# Fitting a nanobody to a ribosomal RNA methyltransferase

Our target was ribosomal RNA small subunit methyltransferase G from Sphingomonas, an enzyme that methylates 16S rRNA. The site brought together a helix, a strand and nearby loops.

Here is the target: MTEDEARDWVSQHFGDDGLAAMRQLVEIVTAESAQQNLVAPSTLSAMWTRHVVDSAQLLMLASKDAGVWLDIGSGAGFPGLVIAALTDRPVCLVEPRRRRADFLVQAAEAMGVGERVTVKCARIEDVLVDARIISARAVASLDSLFAWGAKCASSATCWILPKGRTALADVAAAQLAWDGVFHVEHSITDPDSLIVLASGVTRR

And here is the starting nanobody: EVQLVESGGGLVQPGRSLTLSCAASGFTLGDYVTGWYRQAPGKQRELVAAIFKTVVVYADSVKGRFTISRDNAKNSIYLQMNSLRPEDTALYYCAAGPDVFKPAYWGQGTQVTVSS

Computed backbone of the complex, before any changes:
């Protein structure tokens, strides 16, 4: 997917308003990246593919209800701020690093979504939120993510977890300790990446 | 010697079914991510379906029509292809490796042709 194709994809699925919101987010993140490491420097020339559409595609996999979307380890706001800008759902962003959490608050306010976005400057295991959807673009194992987010999950919770090329092995490893319904889907932005969907996740 | 041998390809009419088989020798299929890939004339090779333990993934173009399975006792995988379409015409390869994107071992391929 090229950067032009990514912008076209956003316009097609989310209209001119969605495209404008994502342009604003890209500008905000790019400007802040001069002061702290928000995204890998090699992705600055591919922000729309590697971060915007890579995040927004999760909305195609999610239920459209109004339940809280919890994003673990939000960092630069991917996927969390993309979700908040492109839907009407309440969004909770968990980011333990103070400087990054402060950035997320400022970015949400600048984008006009501050009323729907809650930023928790904390570790996920210290957060109590009733989440309908849990996402994480963090590098942690599925076992760790399930254990850390357990207080925030219920039988109605769907986990949407970009995992890359090793997703089949990652799910097989998680199933040693966790019951649930697991599916693996292709990423539309990276032909070598897979996305794990999990529901009904409970410890064995 | 490590080998993967495909069989079961052929000419079929649209809407019909076909089952591909792949037998491994020299290693245990269940220890690897294993699957089916295809290459149509003039196109790049693409993943069709893969399996590791009980976890499967399918290409979007074949979901609901194709089913991958594994028989550990026969050290074999299978691809059940239902509701075949002309665009399913390709050379089908069996492969095994550490992940679905960089298989280490490949079979020779078996031709599937879907035509009236």
């Amino acid at each position: 997917m090229t950067e032009d194709e990514a912008r076209d994809w956003v316009s097609q699925h989310f209209g001119d308003d969605g495209l404008a919101a994502m342009r604003q987010l890209v500008e905000i993140v790019t400007a802040e990246s001069a002061q702290q490491n928000l995204v890998a420097p090699s992705t600055l020339s591919a922000m729309w593919t590697r971060h915007v559409v890579d995040s927004a595609q999760l909305l195609m996999l999610a239920s459209k209800d109004a339940g809280v979307w919890l994003d673990i380890g939000s960092g630069a706001g991917f996927p969390g701020l993309v979700i908040a800008a492109l839907t009407d759902r309440p969004v909770c962003l968990v980011e333990p690093r103070r400087r990054r959490a402060d950035f997320l608050v400022q970015a949400a306010e600048a984008m006009g979504v501050g009323e729907r976005v809650t930023v928790k400057c904390a570790r996920i295991e210290d957060v109590l939120v009733d989440a309908r959807i849990i996402s994480a673009r963090a590098v942690a194992s599925l076992d760790s993510l399930f254990a850390w987010g357990a207080k925030c999950a219920s039988s109605a919770t769907c986990w949407i977890l970009p995992k890359g090329r090793t997703a089949l092995a990652d799910v097989a490893a998680a199933q040693l300790a966790w019951d649930g319904v697991f599916h693996v889907e292709h990423s539309i932005t990276d032909p070598d990446s897979l996305i794990v969907l999990a529901s009904g996740v409970t410890r064995r | 010697e490590v080998q993967l041998v495909e069989s079961g390809g052929g000419l079929v009419q649209p809407g019909r079914s076909l089952t591909l088989s792949c037998a491994a020798s020299g290693f245990t299929l269940g220890d690897y991510v294993t699957g089916w890939y295809r290459q149509a004339p003039g196109k790049q090779r693409e993943l069709v379906a893969a399996i590791f333990k009980t976890v499967v993934v399918y290409a979007d173009s074949v979901k609901g029509r194709f089913t991958i399975s594994r028989d550990n006792a026969k050290n074999s995988i299978y691809l059940q292809m239902n509701s075949l379409r002309p665009e399913d015409t390709a050379l089908y390869y069996c492969a095994a490796g550490p992940d679905v994107f960089k298989p280490a071992y490949w079979g020779q391929g078996t031709q599937v042709t879907v035509s009236s």

We'll number both chains sequentially, without an antibody numbering scheme. At the start, the binder's CDR2 lay against the target's helix around Leu168 and Ala172, and its strand from Val184 to His186. CDR3 reached the target loops carrying Arg165 and Pro191 to Leu194.

Nothing was measured at the bench: every structure and binding outcome was computed. We'll compare each mutant with the baseline, the best design up to that point.

## 1. K102T

We began with K102T in CDR3, where Lys102 rested against the target's Arg165, one positive charge beside another. The predicted effect on binding was a gain, and this mutant became the baseline. Thr102 formed a hydrogen bond to Arg165, so the change probably traded repulsion for a favorable polar contact.

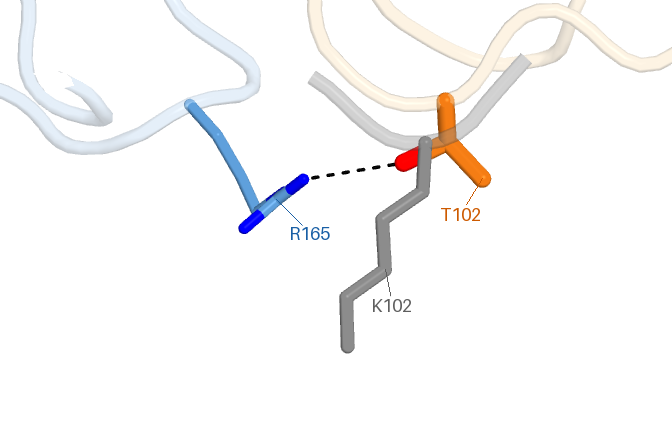
K102T beside target Arg165, with the old side chain gray, the new one orange and target residues blue. Throughout, dashed lines are the polar contacts of just the one model drawn; the description keeps to bonds found in a majority of the models.

## 2. F52Y

F52Y added a hydroxyl to a CDR2 ring that lay on the target's Leu168, Ala169 and Ala172. Modelled engagement of the target intensified, and we carried F52Y forward with K102T. Tyr52 kept the same helix partners, while the binder's Phe101 picked up target Ser193. Those contacts offered no clear explanation of the hydroxyl's benefit.

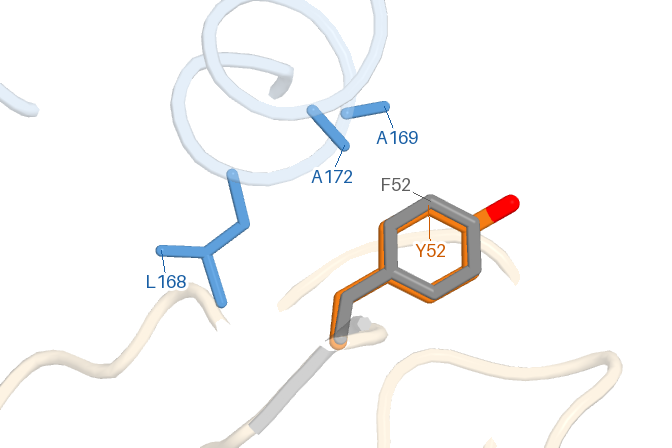
F52Y with target Leu168, Ala169 and Ala172.

## 3. F101W

Next, F101W enlarged the CDR3 ring that sat among the target's Arg165, Pro191, Asp192, Ser193 and Leu194. The prediction was a major setback, so Phe101 stayed.

Trp101 made hydrogen bonds to Asp192 and the Pro191 backbone, but lost Ser193. Its binder neighbors suffered too: Asp99 stopped packing against Arg165, Thr102 lost its hydrogen bond, and Val100 left target Leu168. The larger ring may have unsettled the loop, costing more than the new bonds repaid.

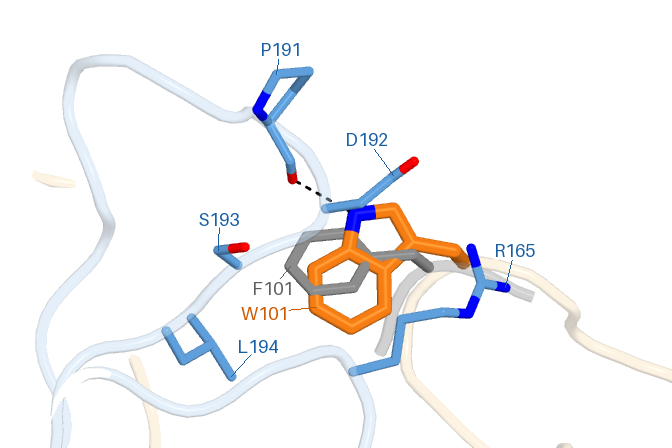
F101W amid target Arg165 and Pro191 through Leu194.

## 4. V57F

In CDR2, V57F put a ring where valine had touched the target's Leu168, Val184 and His186. With this change, the computed association seemed to hold, and we kept the baseline. Phe57 also reached target Glu185 and Leu194, while the binder's Val100 lost Leu168. Apparently there was room for a ring, but no net reward.

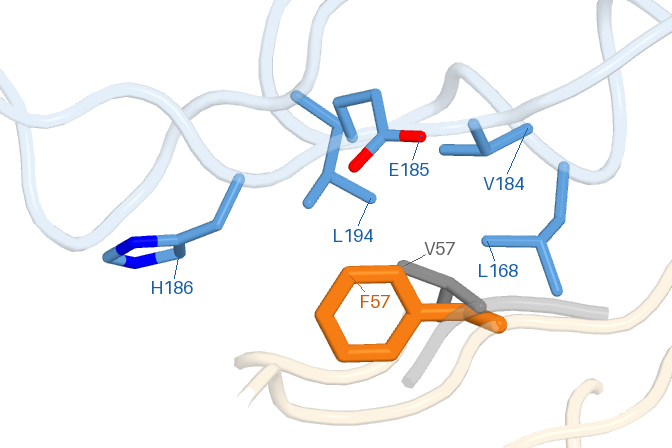
V57F with target Leu168, Val184, Glu185, His186 and Leu194.

## 5. V57S

V57S placed a small polar side chain in that same spot, between target Leu168, Val184 and His186. The change seemed to hurt predicted binding badly, and was dropped. Ser57 retained only Val184, and the binder's Val100 again left Leu168. Since phenylalanine had tolerated that second loss, the likelier cause was missing nonpolar bulk at position 57.

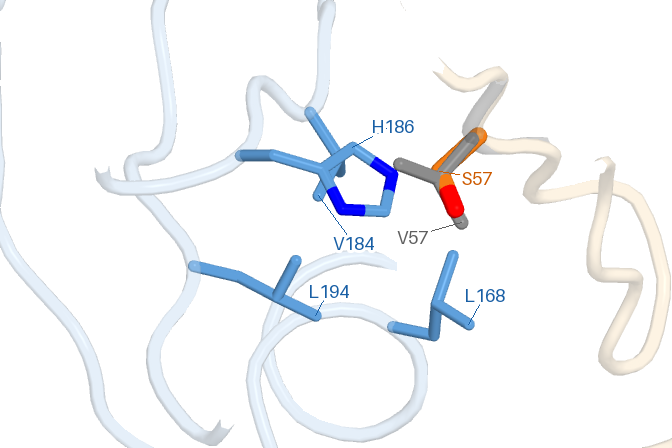
V57S with target Leu168, Val184, His186 and Leu194.

## 6. V55L

V55L lengthened a CDR2 side chain nestled against the target helix at Leu168, Val171 and Ala172. The computed verdict on binding was a large loss, so Val55 remained. The mutant could not be placed reliably, leaving us no contacts to read. Perhaps leucine was too long for a snug space.

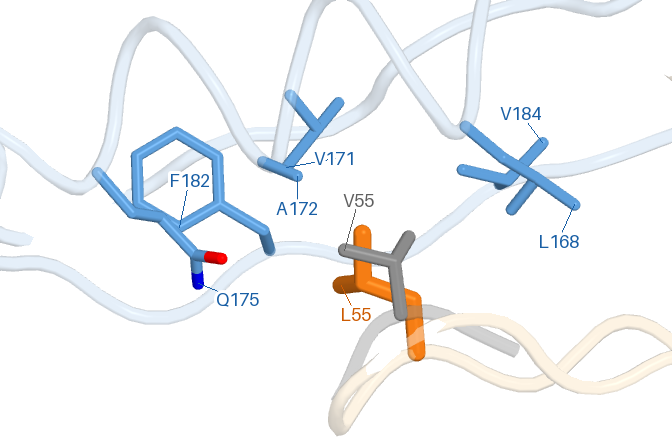
V55L near target Leu168, Val171, Ala172 and Gln175.

## 7. F101I

Back in CDR3, F101I substituted a branched aliphatic side chain for the ring touching target Arg165 and Pro191 through Leu194. Predicted engagement waned sharply, and the baseline stood. No trustworthy pose emerged, though the outcome suggested that being hydrophobic was not enough here.

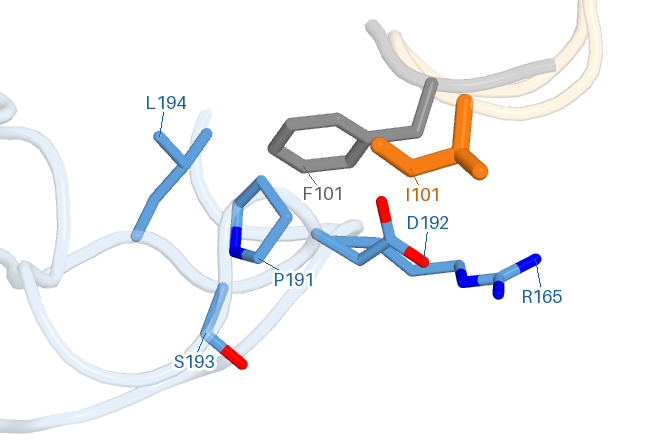
F101I with target Arg165 and the loop from Pro191 to Leu194.

## 8. V57T

V57T swapped a methyl for a hydroxyl on the valine contacting target Leu168, Val184 and His186. By the prediction, it was likely a setback, and we left it behind.

Thr57 still leaned on Leu168 and Val184, and made hydrogen bonds to His186 and the Val184 backbone. But it no longer packed against His186, and the binder lost both Val100's contact with Leu168 and Thr102's bond to Arg165. Burying a hydroxyl means stripping away water, a cost the new bonds may not have covered.

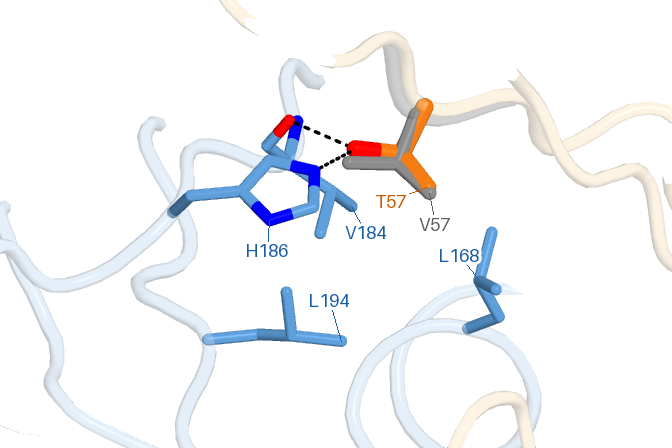
V57T among target Leu168, Val184, His186 and Leu194.

## 9. V56I

One residue over, V56I extended a CDR2 valine that only grazed the target's Leu168 and Val184. With V56I, the modelled association seemed to stay level, and the change was not kept. Ile56 merely brushed Val184, so this position probably lay too far from the target for an extra carbon to matter.

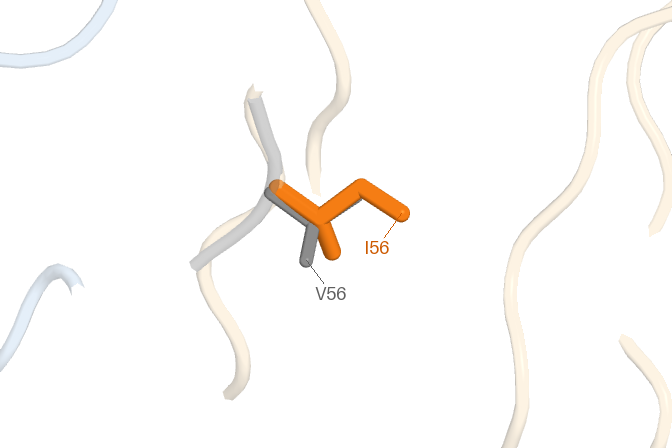
V56I, with no target residue near enough to draw.

## 10. V57Y

V57Y brought a ring tipped with a hydroxyl to valine's place against target Leu168, Val184 and His186. The change seemed to do little to predicted binding, so we stayed with valine. Tyr57 touched target Val184, Glu185, His186 and Leu194, while both it and the binder's Val100 lost Leu168. Its ring plausibly supplied enough nonpolar surface to compensate.

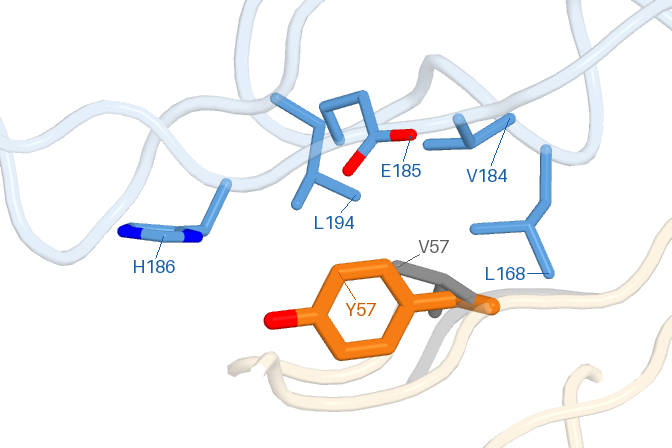
V57Y alongside target Leu168, Val184, Glu185, His186 and Leu194.

## 11. F101N

F101N put a small amide in place of the CDR3 ring between target Arg165 and the Pro191 to Leu194 loop. The binding prediction was a heavy loss, and the mutant was set aside. Its placement was too uncertain to interpret, but asparagine presumably could not replace the ring's broad packing surface.

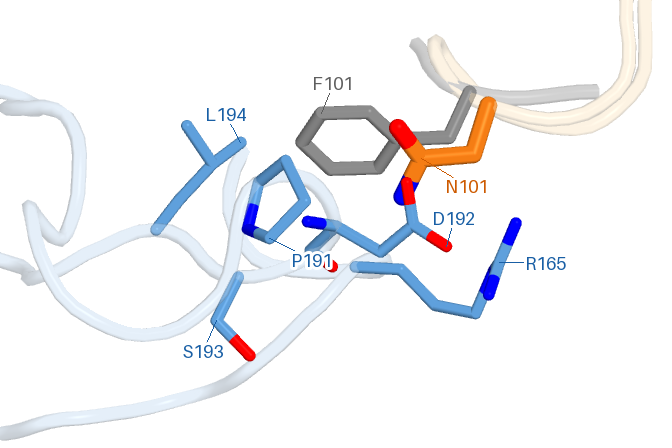
F101N laid onto the earlier design's pose, with target Arg165 and Pro191 through Leu194.

## 12. F101Y

F101Y added just a hydroxyl to that same ring, beside target Arg165 and Pro191 through Leu194. Computed engagement fell steeply, and Phe101 again remained.

Tyr101 formed a hydrogen bond to the Pro191 backbone but lost Ser193 and Leu194, and the binder's Val100 came off target Leu168. Taken with the other substitutions here, this suggested a space closely matched to phenylalanine in size, shape and polarity.

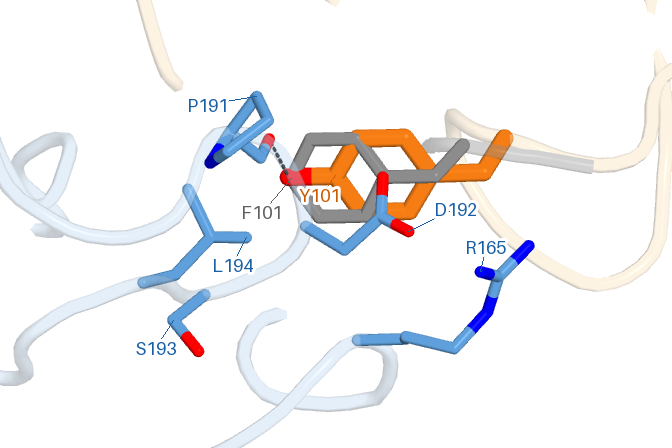
F101Y with target Arg165, Pro191, Asp192, Ser193 and Leu194.

## 13. V33Y

In CDR1, V33Y enlarged a residue that scarcely reached the target's Leu168. It was predicted to be a setback, and was not adopted. Tyr33 settled against Leu168 and made a hydrogen bond to the backbone of target Ala169. Meanwhile, the binder's Asp99 and Phe101 lost their packing against Arg165 and Ser193, respectively. The new foothold may have come at CDR3's expense.

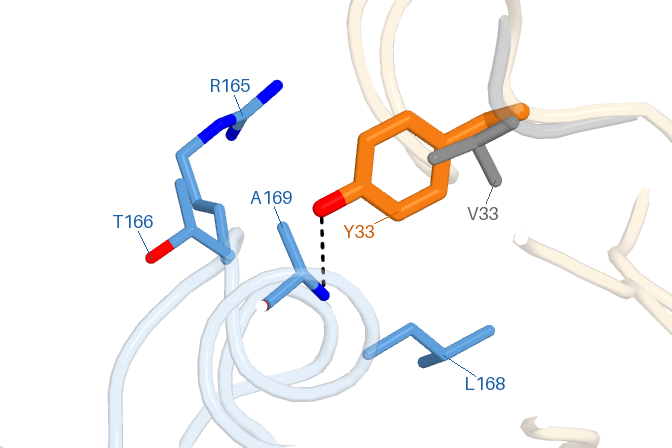
V33Y near target Arg165, Thr166, Leu168 and Ala169.

## 14. K53V

K53V removed the charge from a CDR2 residue resting on the target's Ala172. With valine there, the predicted association seemed to hold, and the baseline kept its lysine. Val53 touched Ala172 as well, suggesting that this contact needed neither charge nor length.

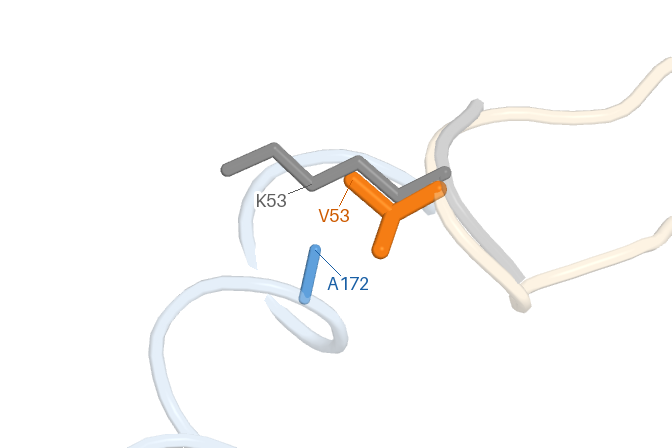
K53V beside target Ala172.

## 15. V100P

V100P introduced proline into CDR3, where valine had leaned on the target's Leu168. The change seemed to help predicted binding greatly, and this mutant became the baseline.

Pro100 still touched Leu168, while the binder's Phe101 gave up target Pro191 and Ser193, so the contacts alone did not explain the gain. Proline restricts the backbone, and it may have held the loop in a shape suited to the site.

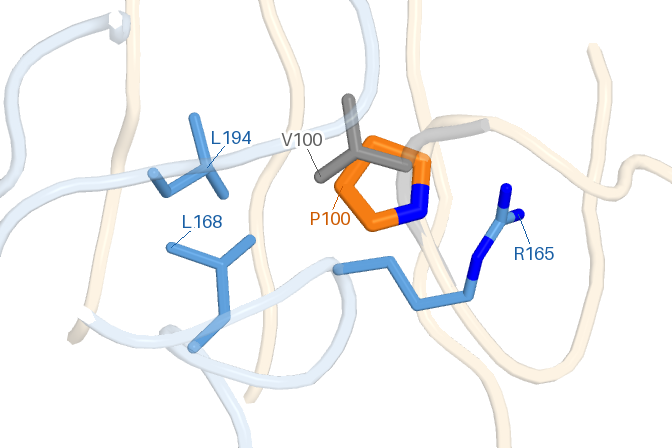
V100P with target Arg165, Leu168 and Leu194.

## What this target wanted

The best design combined K102T, F52Y and V100P. It was predicted to bind far better than the start, with a confidently modelled interface.

Here is its sequence: EVQLVESGGGLVQPGRSLTLSCAASGFTLGDYVTGWYRQAPGKQRELVAAIYKTVVVYADSVKGRFTISRDNAKNSIYLQMNSLRPEDTALYYCAAGPDPFTPAYWGQGTQVTVSS

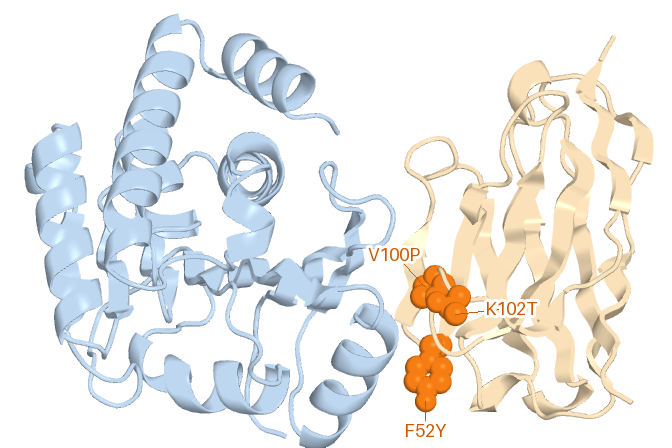
The whole final complex, with the target pale blue, the binder pale orange and side chains that differ from the start as orange spheres.

So what should you take away? In CDR2, the predictions favored tyrosine at 52 and compact valine at 55 against the target helix. Position 57 needed nonpolar surface facing the strand, from valine or an aromatic ring, while 53 and 56 each tolerated the one substitution tried. The binder also kept a backbone hydrogen bond from Tyr58 to target His186 and a salt bridge from Lys63 to target Glu185, with its own Asp60 close to that same negative charge. None of those positions was varied.

In CDR3, the predictions favored proline at 100 against target Leu168, and phenylalanine at 101 between Arg165 and Leu194. Around Arg165, the best design retained Asp99's salt bridge and offered neutral, polar threonine at 102.

And they argued against lysine at 102, small polar residues at 57, leucine at 55, tyrosine at 33 and every replacement tried for Phe101. On this target, the predictions favored preserving the nonpolar fit over adding hydrogen bonds that disturbed it.